Target, UPF0201 protein TCELL_0077 from Desulfurococcaceae: MPRVTVEAEVRPTESVEKVKRAVQNFFAGDLLVLEVREGWFIVRGVSDSIESLRALRDRARAEGIEPALRSYLVKNRRGNTTSLMLHKQAAYVGRISLIDTPKESPLGPITITIEGDDLDQSIDYLTSS

Starting minibinder, 66 residues: MSKEEKFQELLKEAVKEVKEAIKAGKSEDEIQDLIAMFQMKLQGITPEEKYKERMDEELAKVLKER

The two are predicted to dock like this:
Amino acid sequence: MPRVTVEAEVRPTESVEKVKRAVQNFFAGDLLVLEVREGWFIVRGVSDSIESLRALRDRARAEGIEPALRSYLVKNRRGNTTSLMLHKQAAYVGRISLIDTPKESPLGPITITIEGDDLDQSIDYLTSS
Amino acid sequence: MSKEEKFQELLKEAVKEVKEAIKAGKSEDEIQDLIAMFQMKLQGITPEEKYKERMDEELAKVLKER
């Protein structure tokens, strides 16, 4: 069974509620909000089901980017783990913008990590037409 | 101009623009986009996270004063 982890910073100028909603545009699951220092938070979610990313799959289909997403996830694969970073501002409006470095998202990225022995099946689920 | 001097000039501009946006009644989304733009400009001066954090902290003070 895969482990799906989502994480995003909540910078001091941001709303915890708004960042949670941006994450929830793509991740179905409970979110924990951790204060790391005054005014600085991390939103984190964990799921044991790739179906927690159904909205990501559906959006990838809607944007017609399944081949690009597959290539991206395969490129990022390390052992039984792969990851993707989403531009946070795009995620607020429910759009997928895959980035290669955290700097491309000025307020930090939304990072999704997928781990498990069945990684190929998880990639197939996310990138199927 | 030094990195610190460029940062202070950009920060002064950011504080001014955010204050003006608040006074003009701009939405939270519009203000966040403005802040994101200034963070992008800051990356052109320095890649260092400590500067991004300094800008965040100062702009958060401005938002808190609303």

The site on the target includes two loop segments, Arg11 to Thr13 and Pro106 to Leu107, along with Arg37 and Trp40 on strands and Lys18, Gln89 and Lys103 in helices. The binder meets it with helices 2 and 3.

All structures and outcomes here are computed predictions, and none comes from an assay. Each design makes one replacement in the baseline, the best binder so far. Residues are the binder's unless marked as the target's.

## Design 1

Q: Ala36, in helix 2, rests against target Pro106 and Leu107. Is it true that Ala36 to Leu leaves binding unaffected?

A: No, predicted binding drops sharply. No reliable bound arrangement emerges, perhaps because leucine needs more room than the target loop allows.

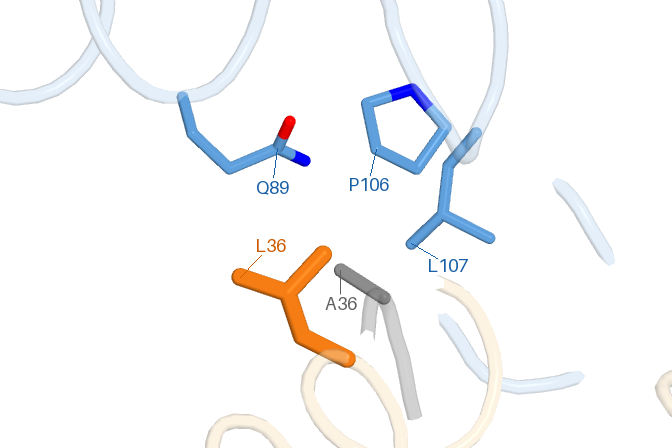
Ala36 to Leu, with the old side chain gray, the new one orange, and target Gln89, Pro106 and Leu107 blue. These views use one predicted model apiece and draw its polar contacts as dashes; a bond that most other predictions lack is treated as absent in the text.

## Design 2

Q: Gln32, in helix 2, hydrogen-bonds to the backbone of target Thr13. Does the Gln32 to Asp variant bind more tightly than the baseline?

A: Yes, it is predicted to bind far more tightly and becomes the baseline. Asp32 forms a salt bridge with target Lys18, which Glu28 now also contacts. The charge pair probably outweighs the lost hydrogen bond.

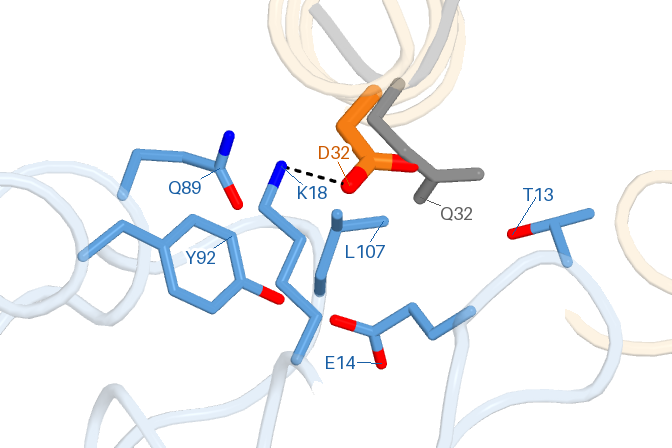
Gln32 to Asp, with target Thr13, Lys18, Gln89 and Tyr92.

## Design 3

Q: Asp32 now pairs with target Lys18. How does Asp32 to Gly affect recognition of the target?

A: Predicted recognition suffers badly. Glycine makes no lasting contact, Glu28 loses its packing on target Lys18, and Ala36 shifts from target Pro106 to Gln89. The missing salt bridge and glycine's tendency to loosen helices may both contribute.

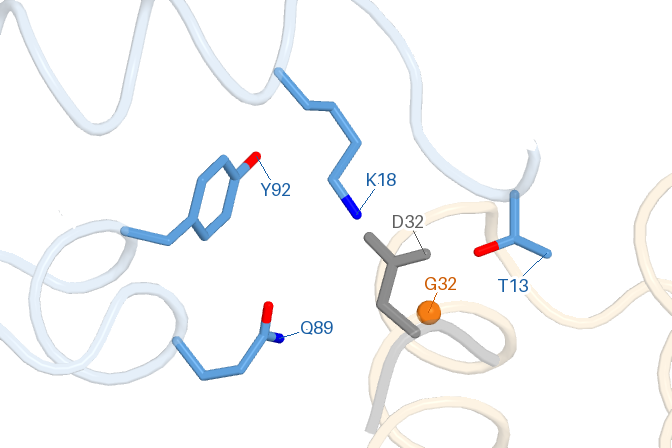
Asp32 to Gly, with target Thr13, Lys18, Gln89 and Tyr92.

## Design 4

Q: Lys52, in helix 3, hydrogen-bonds to the backbone of target Pro106. Is it true that Lys52 to Glu leaves binding unchanged?

A: No, modelled binding drops. Glu52 makes salt bridges with target Arg11 and Lys103, but Glu49 loses its own bridge to that arginine. The new pairs apparently cannot repay this loss and that of the backbone bond.

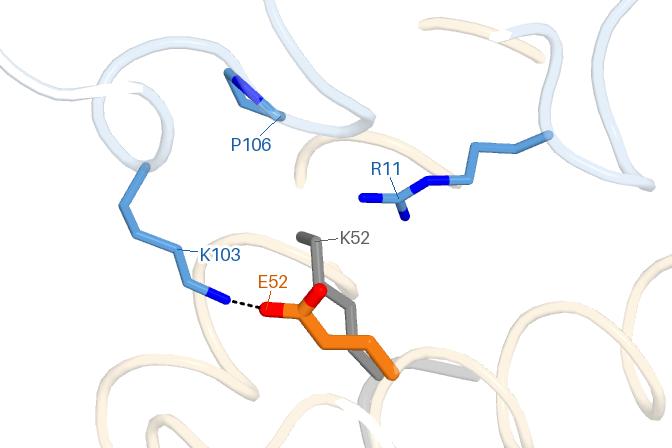
Lys52 to Glu, with target Arg11, Lys103 and Pro106.

## Design 5

Q: Asp56, in helix 3, lies against target Arg11, Pro12 and Trp40, forming a salt bridge with the arginine. Does Asp56 to Gly tighten binding?

A: No, computed binding is far weaker, and the binder cannot be placed with confidence. Removing the side chain probably costs both packing and charge pairing, and may destabilise the helix.

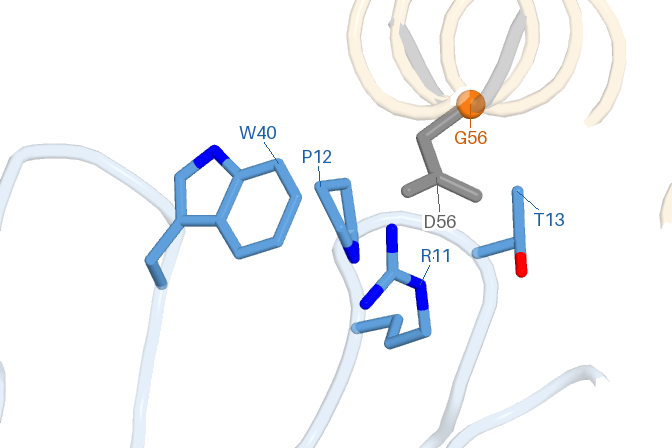
Asp56 to Gly, laid onto the baseline's pose, with target Arg11, Pro12 and Trp40.

## Design 6

Q: Ile35, in helix 2, packs against target Thr13. What does Ile35 to Leu do to recognition?

A: Predicted recognition suffers greatly. Leucine still touches target Thr13, so the contacts do not explain the drop. Isoleucine's branching close to the backbone may simply fit better.

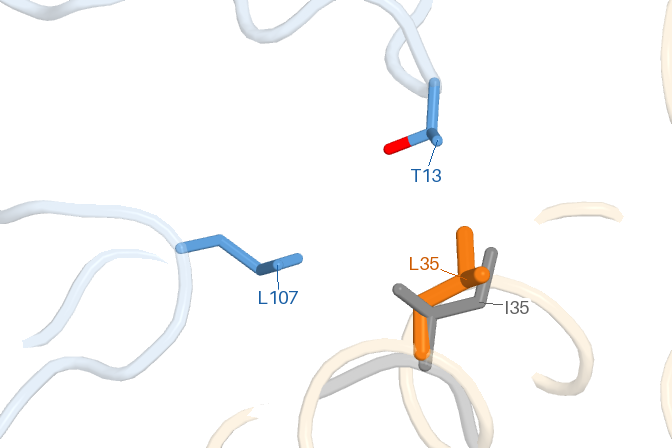
Ile35 to Leu, with target Thr13 and Leu107.

## Design 7

Q: Glu57, in helix 3, only grazes target Trp40. Is it true that Glu57 to Leu leaves binding unaffected?

A: No, predicted binding rises, and the baseline now carries Asp32 and Leu57. Leucine packs against target Trp40, and its nonpolar surface likely suits the ring better than a carboxylate does. Elsewhere, Gln39 gains contact with target Leu107, while Glu28 eases away from target Lys18 and Ala36 from target Pro106.

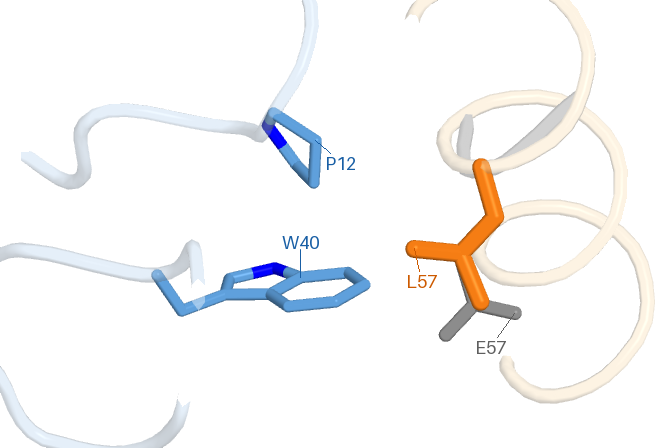
Glu57 to Leu, with target Pro12 and Trp40.

## Design 8

Q: Ala36 now rests on target Leu107. Does the Ala36 to Gln variant bind more tightly than the baseline?

A: No, less tightly in the prediction. Glutamine touches target Gln89 and Pro106 instead, and Asp33 loses its hydrogen bond to target Gln89. The longer side chain seems to crowd out its neighbour's interaction.

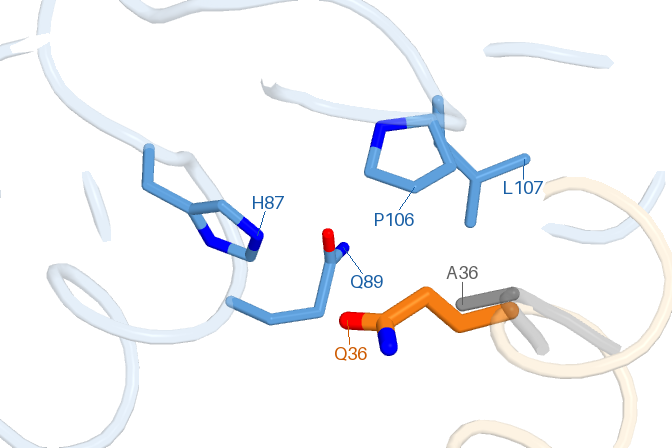
Ala36 to Gln, with target Gln89, Pro106 and Leu107.

## Design 9

Q: Glu53, in helix 3, forms a salt bridge with target Arg37 and leans on target Trp40. How does Glu53 to Phe affect recognition?

A: Modelled recognition suffers severely, with no dependable placement of the binder. Phenylalanine cannot keep the salt bridge, and its rigid ring may fit poorly.

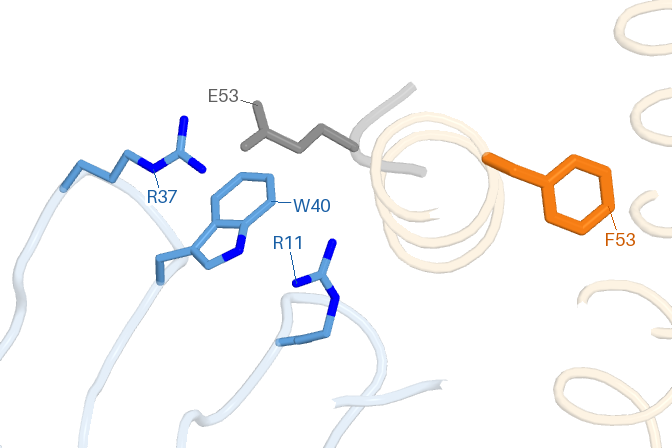
Glu53 to Phe, laid onto the baseline's pose, with target Arg11, Arg37 and Trp40.

## Design 10

Q: Given the same contacts with target Arg37 and Trp40, is it true that Glu53 to Trp leaves binding unchanged?

A: No, predicted binding drops. Trp53 lies against target Pro12 and Trp40, but the salt bridge is gone and Asp56 loses contact with target Trp40. Aromatic packing appears to be a poor substitute for the charge here.

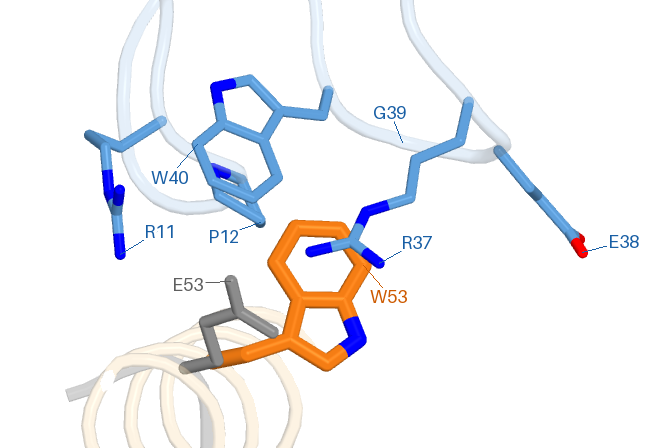
Glu53 to Trp, with target Pro12, Arg37 and Trp40.

## Design 11

Q: Glu28, in helix 2, just brushes target Lys18. Does the Glu28 to Asp variant bind more tightly?

A: No, it is expected to bind about as tightly, and the baseline keeps Glu28. Aspartate retains the charge and the marginal contact, which probably explains why little changes.

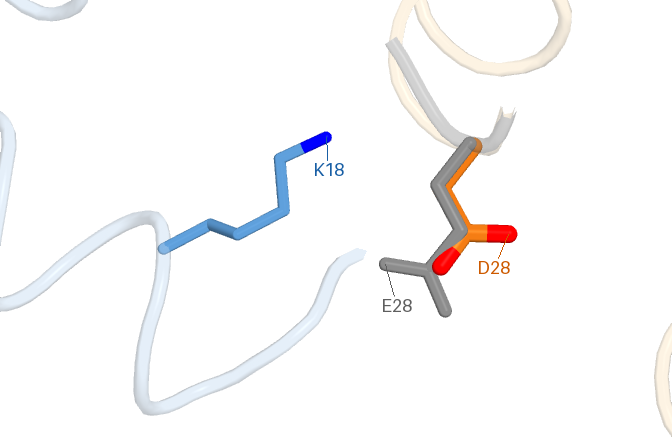
Glu28 to Asp, with target Lys18.

## Design 12

Q: Gln39, in helix 2, packs against target Pro106 and Leu107. What is the effect of Gln39 to Glu on recognition?

A: Computed recognition suffers badly. Glutamate keeps both contacts, but Ala36 loses target Leu107 and Lys52 sits near the like charge of target Arg11. Holding a charge against nonpolar loop residues is probably costly.

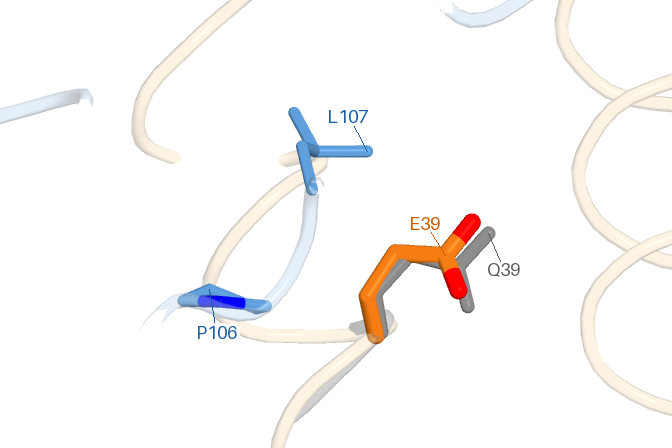
Gln39 to Glu, with target Pro106 and Leu107.

## Design 13

Q: Asp56 pairs with target Arg11 and also touches target Pro12 and Trp40. Is it true that Asp56 to Ser leaves binding unaffected?

A: No, predicted binding falls steeply. Serine keeps the proline and tryptophan contacts but loses the arginine. Among other shifts, Glu49 also loses its bridge to target Arg11, and Lys52 its backbone bond to target Pro106. Despite some new packing elsewhere, the result suggests that Asp56 anchors a wider polar network.

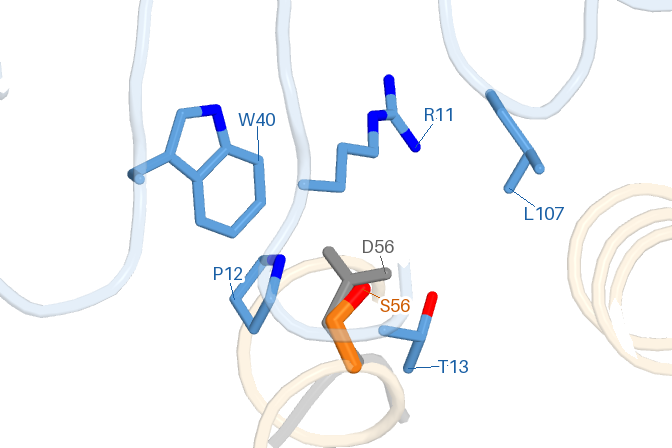
Asp56 to Ser, with target Arg11, Pro12 and Trp40.

## Design 14

Q: Leu57 sits against target Trp40. Does the Leu57 to Phe variant bind more tightly than the baseline?

A: No, less tightly as modelled. Phenylalanine reaches both target Pro12 and Trp40, but Asp56 loses its contact with that tryptophan. The larger ring may gain packing at its neighbour's expense.

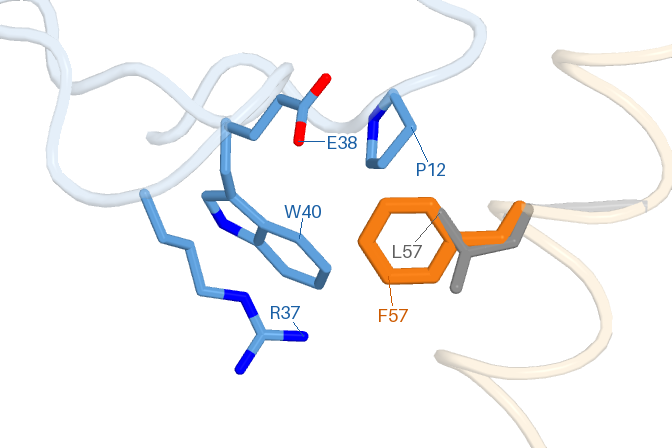
Leu57 to Phe, with target Pro12, Arg37 and Trp40.

## Design 15

Q: Glu49, in helix 3, forms a salt bridge with target Arg11. How does Glu49 to Tyr affect recognition?

A: Predicted recognition suffers. Tyrosine hydrogen-bonds to the arginine instead. Among other changes, Asp56 stops packing against that arginine and the positive Lys52 lies close to it. A neutral hydroxyl probably cannot balance these charges as glutamate does.

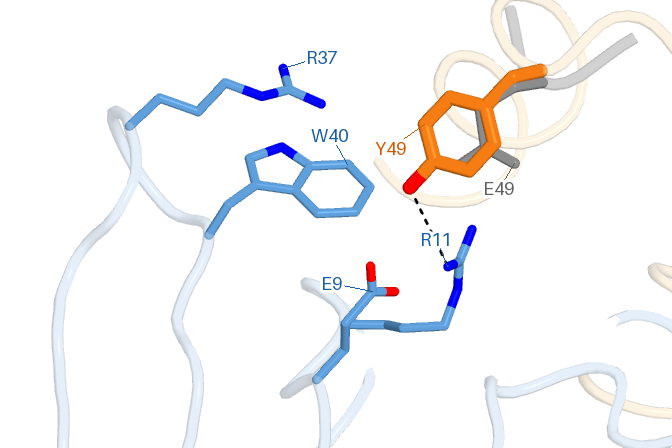
Glu49 to Tyr, with target Glu9, Arg11, Arg37 and Trp40.

## Design 16

Q: Asp56 touches target Pro12 and Trp40 while pairing with target Arg11. Is it true that Asp56 to Glu leaves binding unchanged?

A: No, computed binding drops. Glutamate keeps the salt bridge and the proline contact but loses target Trp40, and Lys52 ends up near target Arg11. With charge preserved, the extra length is the likely problem.

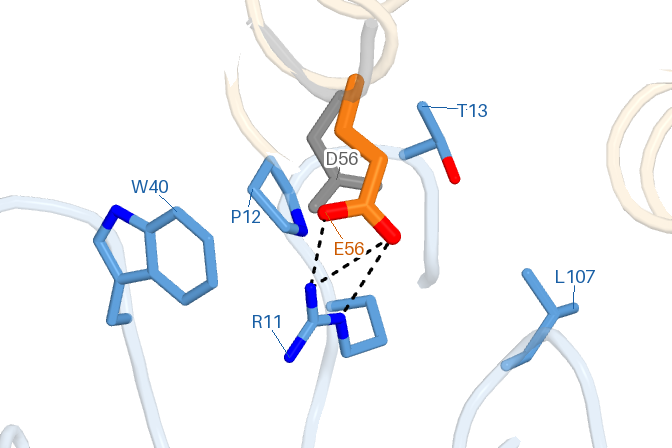
Asp56 to Glu, with target Arg11, Pro12 and Trp40.

## Design 17

Q: Leu63, in helix 3, rests on target Thr13. Does Leu63 to Phe tighten binding?

A: No, predicted binding is far weaker. Phenylalanine still meets target Thr13, while Ala36 gains target Pro106 and Gln39 loses target Leu107. These small shifts do not explain so large a drop, though the ring may be too bulky.

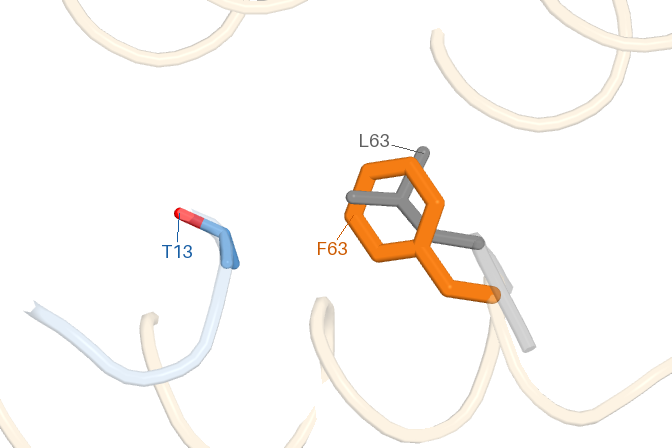
Leu63 to Phe, with target Thr13.

## Design 18

Q: Lys52 donates a hydrogen bond to the backbone of target Pro106. What does Lys52 to Trp do to recognition?

A: Modelled recognition suffers greatly, and no trustworthy complex emerges. A broad ring probably cannot reach the backbone as the slender, flexible lysine does.

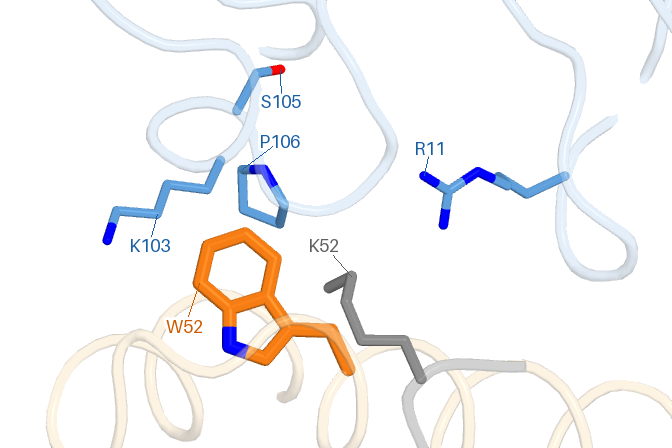
Lys52 to Trp, with target Arg11, Lys103 and Pro106.

## Design 19

Q: Ala36 touches target Leu107. Is it true that Ala36 to Phe leaves binding unaffected?

A: No, predicted binding drops sharply. Phenylalanine contacts target Gln89 and Pro106 in place of Leu107. As with leucine and glutamine, the likely cause is too much bulk for the space.

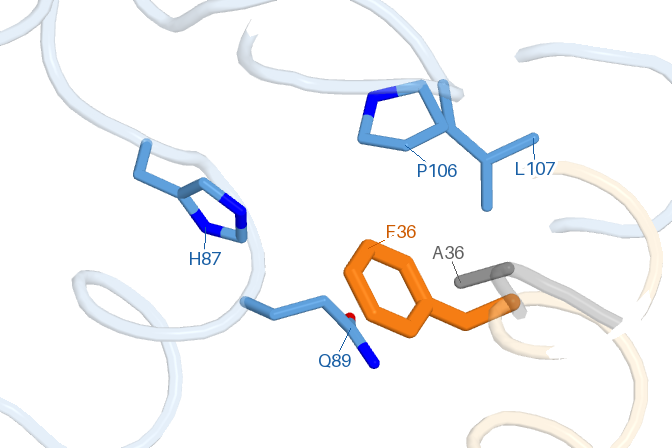
Ala36 to Phe, with target Gln89, Pro106 and Leu107.

## What the predictions favor

The best design combines Gln32 to Asp with Glu57 to Leu. Its interface is modelled with confidence, and it is predicted to bind far better than the starting binder.

Its sequence: MSKEEKFQELLKEAVKEVKEAIKAGKSEDEIDDLIAMFQMKLQGITPEEKYKERMDLELAKVLKER

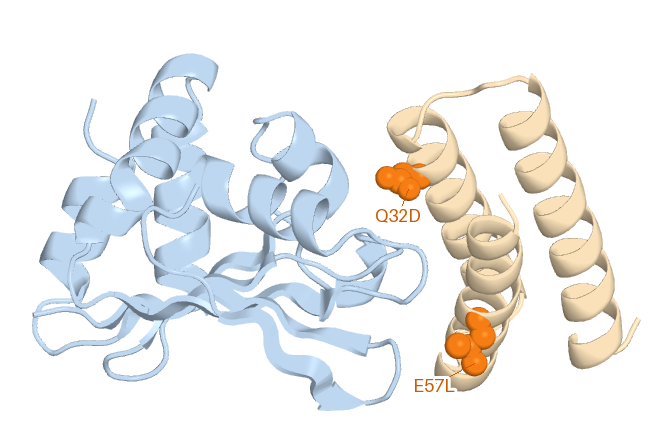
The final complex, with the target pale blue, the binder pale orange, and the changed side chains, Asp32 and Leu57, as orange spheres.

The predictions favor acidic side chains facing the target's positive charges: Asp29 and Asp32 at target Lys18, Glu49 and Asp56 at target Arg11, and Glu53 at target Arg37. At position 56, both the charge and the short reach of aspartate seem to matter. Acid does not help everywhere, since neutral Gln39 is preferred against target Pro106 and Leu107, and Lys52 at that loop's backbone.

For packing, they favor closely fitted aliphatic side chains: Leu57 on target Trp40, Ile35 and Leu63 on target Thr13, and a small Ala36 beside target Leu107. They disfavor extra bulk at 36, leucine at 35, glycine at 32 or 56, and the aromatic replacements tried at 49, 52, 53, 57 and 63. An added contact is best judged together with the contacts it displaces.